# Fitting a minibinder to a Paenibacillus antitoxin domain

A phenylalanine on one of the target's helices offered a broad, nonpolar ring at the binding site, which also included tyrosines, arginines and an acidic C-terminus. The target was an antitoxin Xre/MbcA/ParS-like toxin-binding domain-containing protein from Paenibacillus, and its partner was a 66-residue minibinder.

Target sequence: MELDVFLKAYKEENWKDYLEFCRGANVDYKTQLGEITLPEDIAVVLCYRFGENEATKWLHKQVPALGNIQPKELLSNERGQNILRAVLMRLPD

Starting binder: SSDEDFTEDDLKFFEDLKKEYDAPPELIDFLKKAVKKHGGTPESRKSIEKIPKIKLELPKVIPLPQ

All structures were computed, and each verdict on binding was a prediction from a modelled interface rather than a measurement. Every step mutated the reference, meaning the best binder up to that point.

## Step 1: p.Leu27Lys/p.Ile48Tyr

Binder Leu27, in helix 2, had no steady target contact, while Ile48, in helix 3, rested against target Phe21. With these mutations included, the binder was predicted to fall far short of the reference. No reliable pose emerged. Tyrosine may have crowded target Phe21, or lysine may have disturbed the binder's fold.

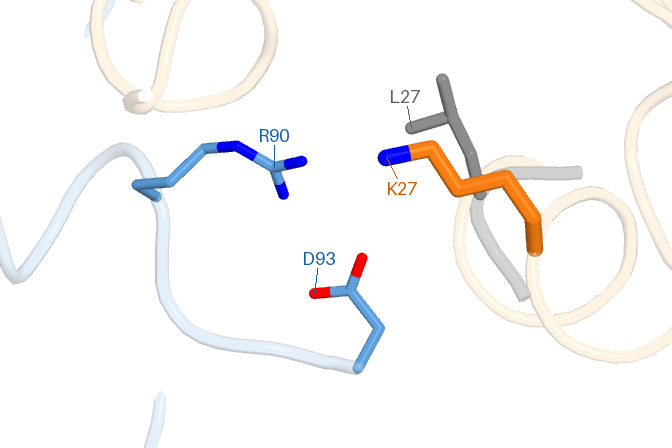
The p.Leu27Lys variant is overlaid on the earlier pose near target Arg90 and Asp93, with the old side chain gray, the new one orange and target residues blue. Dashes in these pictures mark polar contacts in a single prediction; some don't hold up in repeat predictions, and the text doesn't count them.

## Step 2: p.Leu58Pro/p.Lys60Phe

In binder helix 3, Leu58 touched target Ala9, Met89 and Arg90, and its backbone hydrogen-bonded to that arginine, which binder Lys60 also touched. In this variant, predicted recognition of the target was far poorer. The binder could not be placed with confidence. Proline lacks an amide hydrogen and may have distorted the helix.

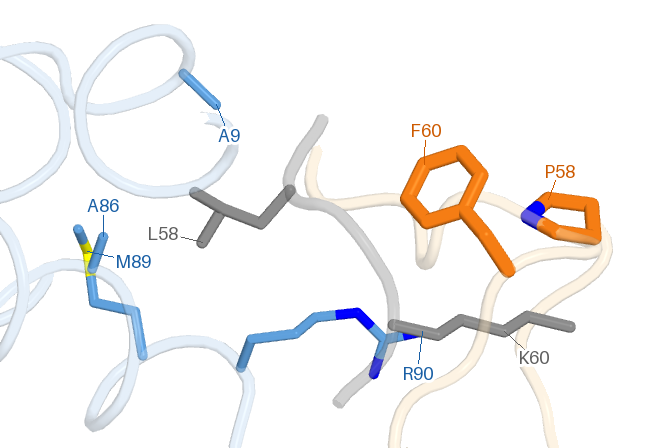
The p.Leu58Pro/p.Lys60Phe variant is overlaid on the earlier pose near target Ala9, Met89 and Arg90.

## Step 3: p.Phe30Arg/p.Ile54Leu

Binder Phe30, in helix 2, lay against target Phe21 and Asp93, and binder Ile54, in helix 3, against target Asn14 and Met89. The mutations were predicted to render the binder far less potent. Its pose was uncertain, but replacing an aromatic contact with a charge was a plausible cause.

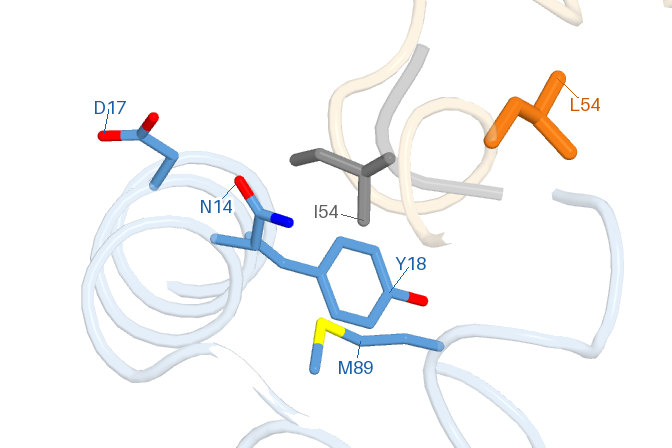
The p.Ile54Leu mutation is shown with target Asn14, Asp17, Tyr18 and Met89.

## Step 4: p.Glu26Arg/p.Lys60Met

Binder Glu26, in helix 2, made no lasting contact, and Lys60 leaned on target Arg90. Carrying this pair, the binder was expected to underperform badly, so the starting design remained the reference. There was no dependable pose to explain the loss.

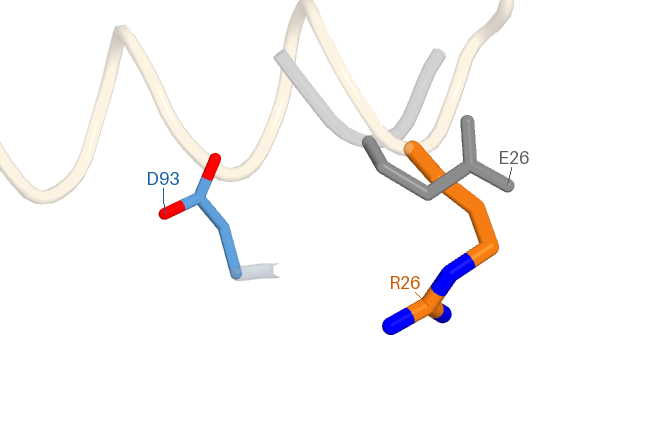
The p.Glu26Arg variant is overlaid on the earlier pose near target Asp93.

## Step 5: p.Glu26Ile/p.Pro52Phe

Neither Glu26 nor Pro52 of the binder touched the target consistently. Predicted recognition was better in this variant, which became the reference.

Binder Ile26 gained a nonpolar contact with target Pro92, although helix 2 lost some packing elsewhere. Binder Phe52 found no steady partner, but removing a proline may have steadied helix 3. Either mutation could have been responsible.

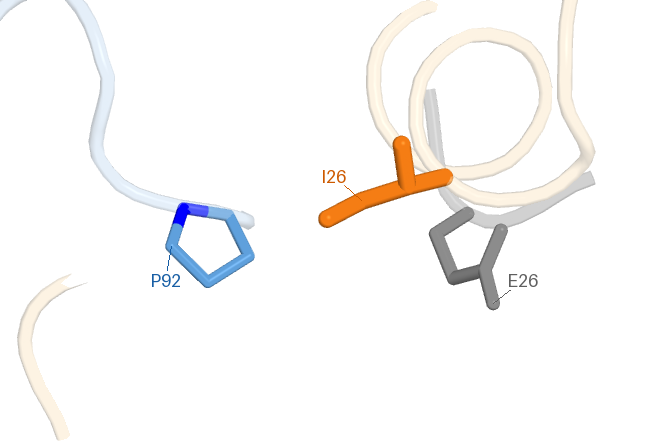
The p.Glu26Ile mutation is shown beside target Pro92.

## Step 6: p.Pro59Trp/p.Leu64Lys

Binder Pro59, late in helix 3, touched target Ala9, and binder Leu64, in the tail loop, touched target Pro92. These mutations were predicted to make the binder more potent, and both were carried forward.

Binder Trp59 lay against target Arg90 and hydrogen-bonded to its backbone, while binder Lys64 only grazed that residue. Binder Lys55 also regained a salt bridge to target Asp93. Tryptophan offers both a flat surface and a hydrogen-bond donor, which may have suited this spot, though its effect was not isolated.

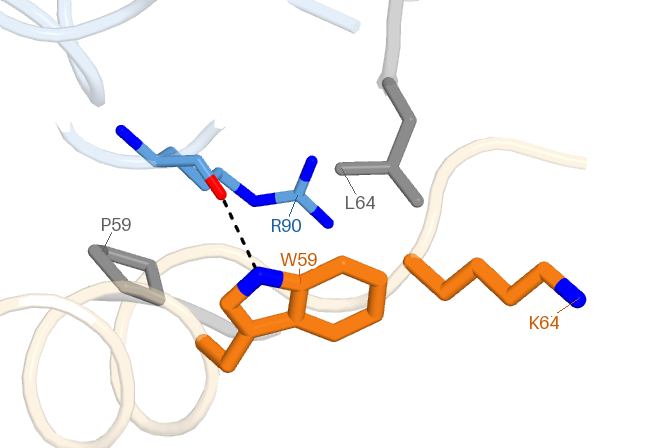
The p.Pro59Trp/p.Leu64Lys pair is shown near target Arg90, with the old binder overlaid on the new pose.

## Step 7: p.Phe13Trp/p.Ile26Glu

Binder Phe13, in helix 1, had no stable target contact, and Ile26 touched target Pro92. With both mutations present, the binder was predicted to outbind the reference, and so replaced it.

The restored binder Glu26 still reached target Pro92, so that contact did not require isoleucine. Binder Trp13 stayed off the interface, and the contacts did not explain the gain.

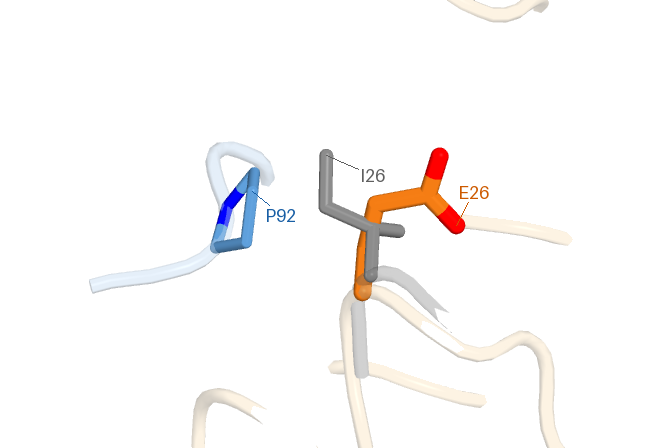
The p.Ile26Glu mutation is shown beside target Pro92.

## Step 8: p.Phe30Lys/p.Pro65Leu

Binder Phe30 touched target Phe21 and Asp93, while Pro65 in the binder's tail met target Ala65. Modelled recognition was far poorer in this variant.

Binder Lys30 formed a salt bridge with target Asp93 but left target Phe21, and binder Lys33 lost its hold on that aspartate. Binder Leu65 spread across target Phe6, Ala65, Arg90 and Leu91. These additions apparently could not make up for the lost aromatic packing.

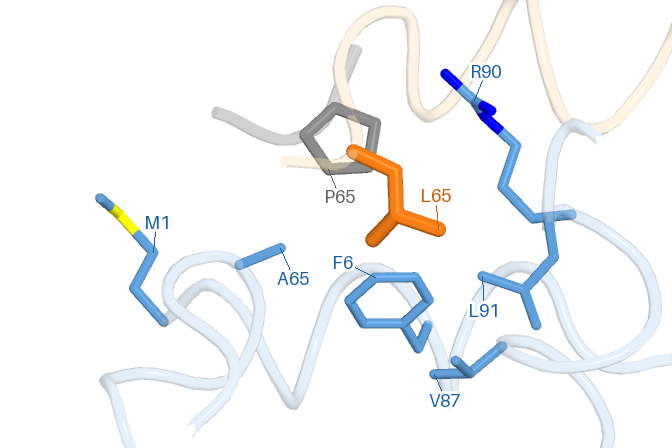
The p.Pro65Leu mutation is shown with target Phe6, Ala65, Arg90 and Leu91.

## Step 9: p.His38Tyr/p.Ile62Gln

Binder His38, in helix 2, touched target Phe21, Ala25 and Tyr48, hydrogen-bonding to the last. In the binder's tail, Ile62 nestled among target Met1, Val5, Phe6, Ala9 and Arg90. The pair was predicted to render the binder less potent.

Binder Tyr38 hydrogen-bonded to the target backbone but lost target Tyr48, and binder Gln62 retained only target Phe6. A polar amide probably suited that largely nonpolar patch poorly, though both changes may have hurt.

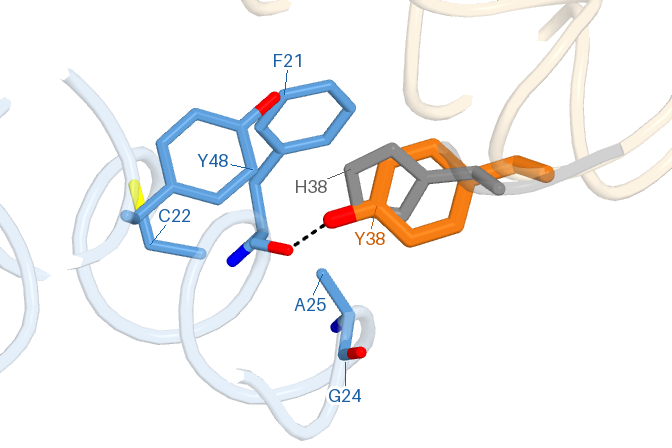
The p.His38Tyr mutation is shown with target Phe21, Gly24, Ala25 and Tyr48.

## Step 10: p.Ser47Ala/p.Lys64Ile

Binder Ser47, in helix 3, merely brushed target Phe21, as binder Lys64 did target Met1 and Arg90. With these mutations, predicted binding tracked the reference closely, and they were not retained.

Binder Ala47 settled against target Phe21, and binder Ile64 against target Phe6, Ala65 and Arg90. Neighbouring tail residues lost contacts, perhaps cancelling any benefit.

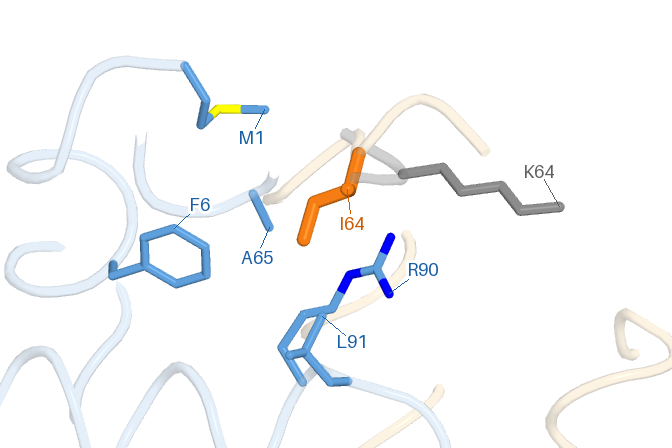
The p.Lys64Ile mutation is shown with target Met1, Phe6, Ala65 and Arg90.

## Step 11: p.Leu58Phe/p.Trp59Gly

Binder Leu58 touched target Met89 and Arg90. Binder Trp59 covered target Arg90 and Pro92 and hydrogen-bonded to the arginine's backbone. Predicted recognition was poorer in this variant.

Binder Phe58 added contacts with target Ala9 and Ala86, but binder Gly59 scarcely reached the arginine. Losing the indole and gaining a flexible glycine likely outweighed the extra packing.

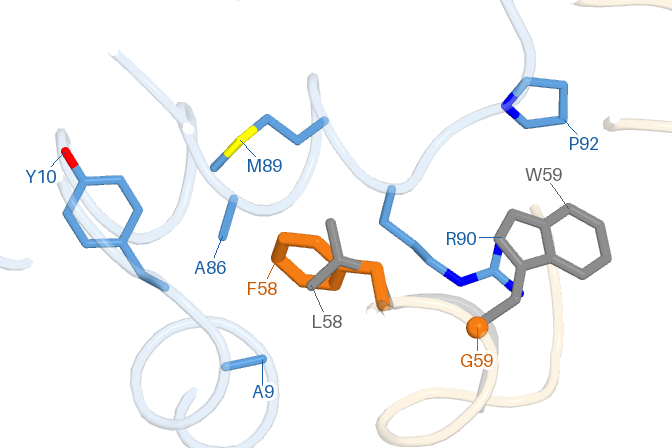
The p.Leu58Phe/p.Trp59Gly pair is shown with target Ala9, Ala86, Met89, Arg90 and Pro92.

## Step 12: p.His38Asp/p.Ile62Leu

Binder His38 held its hydrogen bond to target Tyr48, and binder Ile62 occupied the patch around target Phe6. These mutations were predicted to leave the binder far less potent.

Binder Leu62 preserved most of isoleucine's contacts, whereas Asp38 lost target Tyr48 and only skimmed target Phe21 and Ala25. The short, charged aspartate was therefore the likelier cause.

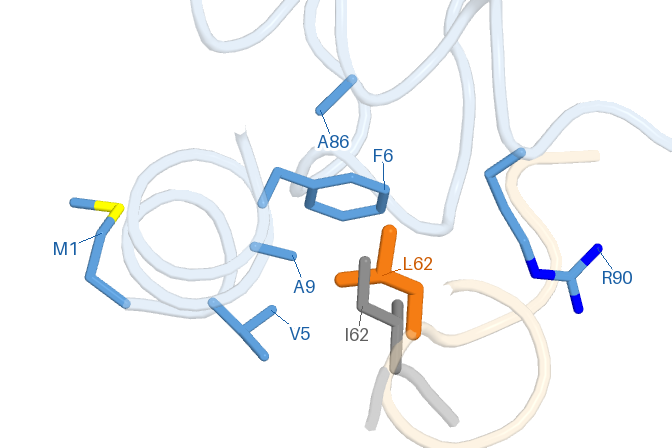
The p.Ile62Leu mutation is shown with target Val5, Phe6, Ala9 and Arg90.

## Step 13: p.Lys33His/p.Lys55Glu

Binder Lys33, in helix 2, hydrogen-bonded to the backbone of target Asp93. Binder Lys55, in helix 3, formed a salt bridge with that aspartate and hydrogen-bonded to the backbones of target Met89 and Leu91, but sat near the like charge of target Arg49. With this pair included, the binder was expected to underperform the reference.

Binder His33 disengaged, and Glu55 switched to target Arg49 and Tyr18. Relieving the repulsion seemed worth less than gripping the target's C-terminus.

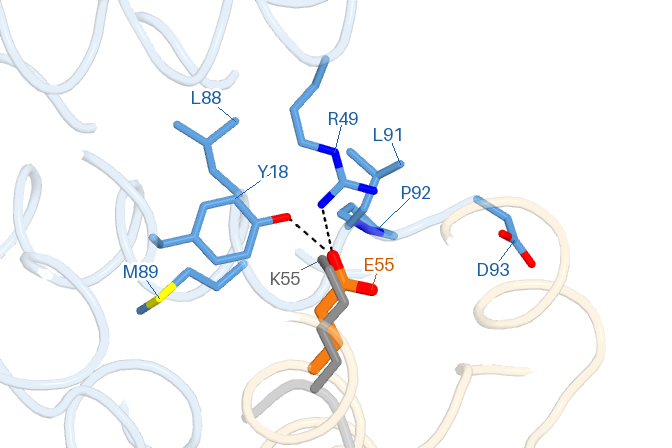
The p.Lys55Glu mutation is shown with target Tyr18, Arg49, Met89, Leu91 and Asp93.

## Step 14: p.Phe30Leu/p.Val61Gln

Binder Phe30 rested on target Phe21 and Asp93, while binder Val61, ending helix 3, grazed target Val5 and Ala9. Computed recognition was poorer in this variant.

Binder Gln61 touched target Ala9, and binder Leu30 kept target Asp93 but lost target Phe21. The salt bridge from binder Lys55 also disappeared. Hydrophobicity alone may not have replaced the ring's reach and shape.

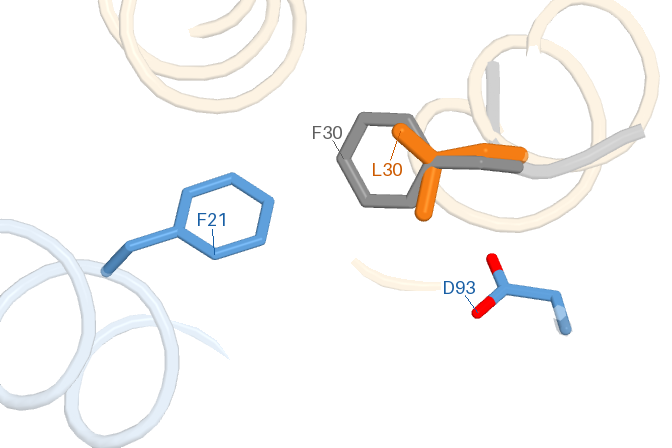
The p.Phe30Leu mutation is shown with target Phe21 and Asp93.

## Step 15: p.Lys37Arg/p.His38Asn

In binder helix 2, Lys37 and His38 both hydrogen-bonded to target Tyr48, the lysine to its backbone. The mutations were predicted to make the binder less potent.

Binder Arg37 touched target Ala25 and Tyr48, while binder Asn38 hardly reached the target. Both hydrogen bonds were gone, suggesting that similar polarity was insufficient without matching geometry.

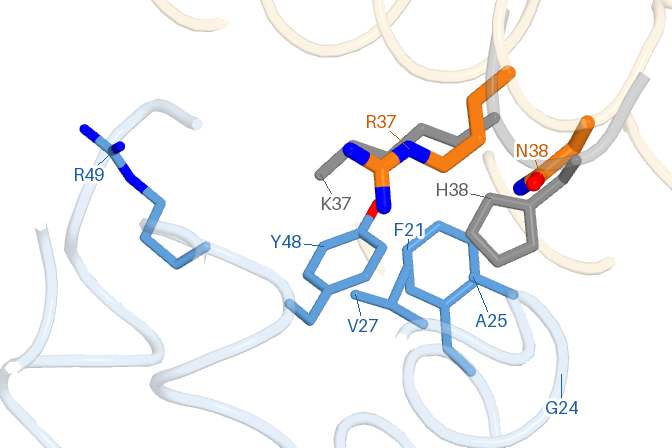
The p.Lys37Arg/p.His38Asn pair is shown with target Phe21, Ala25 and Tyr48.

## Step 16: p.His38Phe/p.Pro63Ile

Binder His38 spanned target Phe21, Ala25 and Tyr48, and Pro63 in the binder's tail touched target Met1. Carrying both mutations, the binder was predicted to bind less well than the reference.

Binder Phe38 lay against target Phe21, Gly24 and Ala25, but the hydrogen bonds to target Tyr48 vanished. Binder Ile63 only brushed target Met1. A ring without histidine's nitrogens was probably an incomplete substitute.

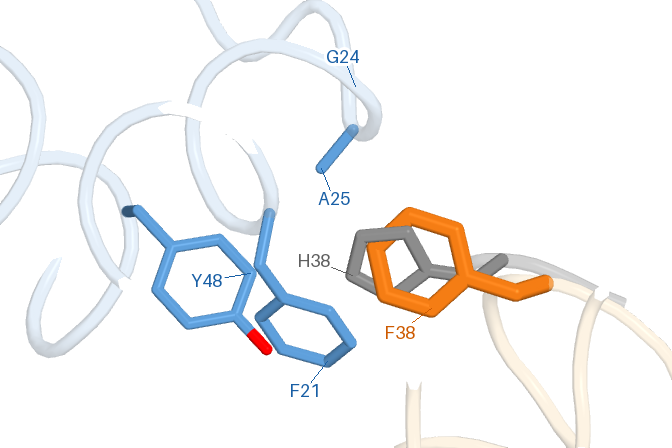
The p.His38Phe mutation is shown with target Phe21, Gly24, Ala25 and Tyr48.

## What the predictions favored

The best design came from step 7 and was predicted to bind far better than the start, with a confidently modelled interface. It carried p.Phe13Trp/p.Pro52Phe/p.Pro59Trp/p.Leu64Lys, position 26 having returned to glutamate.

Final binder: SSDEDFTEDDLKWFEDLKKEYDAPPELIDFLKKAVKKHGGTPESRKSIEKIFKIKLELWKVIPKPQ

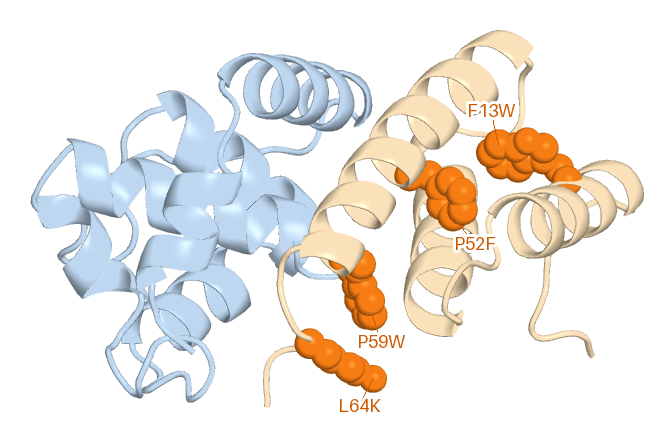
The final complex is shown with the target pale blue, the binder pale orange and side chains that differ from the start as orange spheres.

Because mutations came in pairs, preferences at single positions remained inferences. Around target Phe21, the predictions favored an aromatic Phe30 on the binder, alongside nonpolar Ile48 and Ile51. Target Tyr48 was best served by binder Lys37 and His38, which combined packing with hydrogen bonding. The target's C-terminal stretch favored positive Lys33 and Lys55 on the binder, with Leu58 and Trp59 against target Arg90. The patch around target Phe6 suited a branched, nonpolar binder residue such as Ile62.

The predictions argued against charge or a smaller side chain at binder position 30, replacing His38, reversing the charge at 55, and putting proline at 58 or glycine at 59. They also urged caution at Ile48 and Lys60. New contacts elsewhere generally did not compensate for giving up the aromatic packing and hydrogen bonds that carried the interface.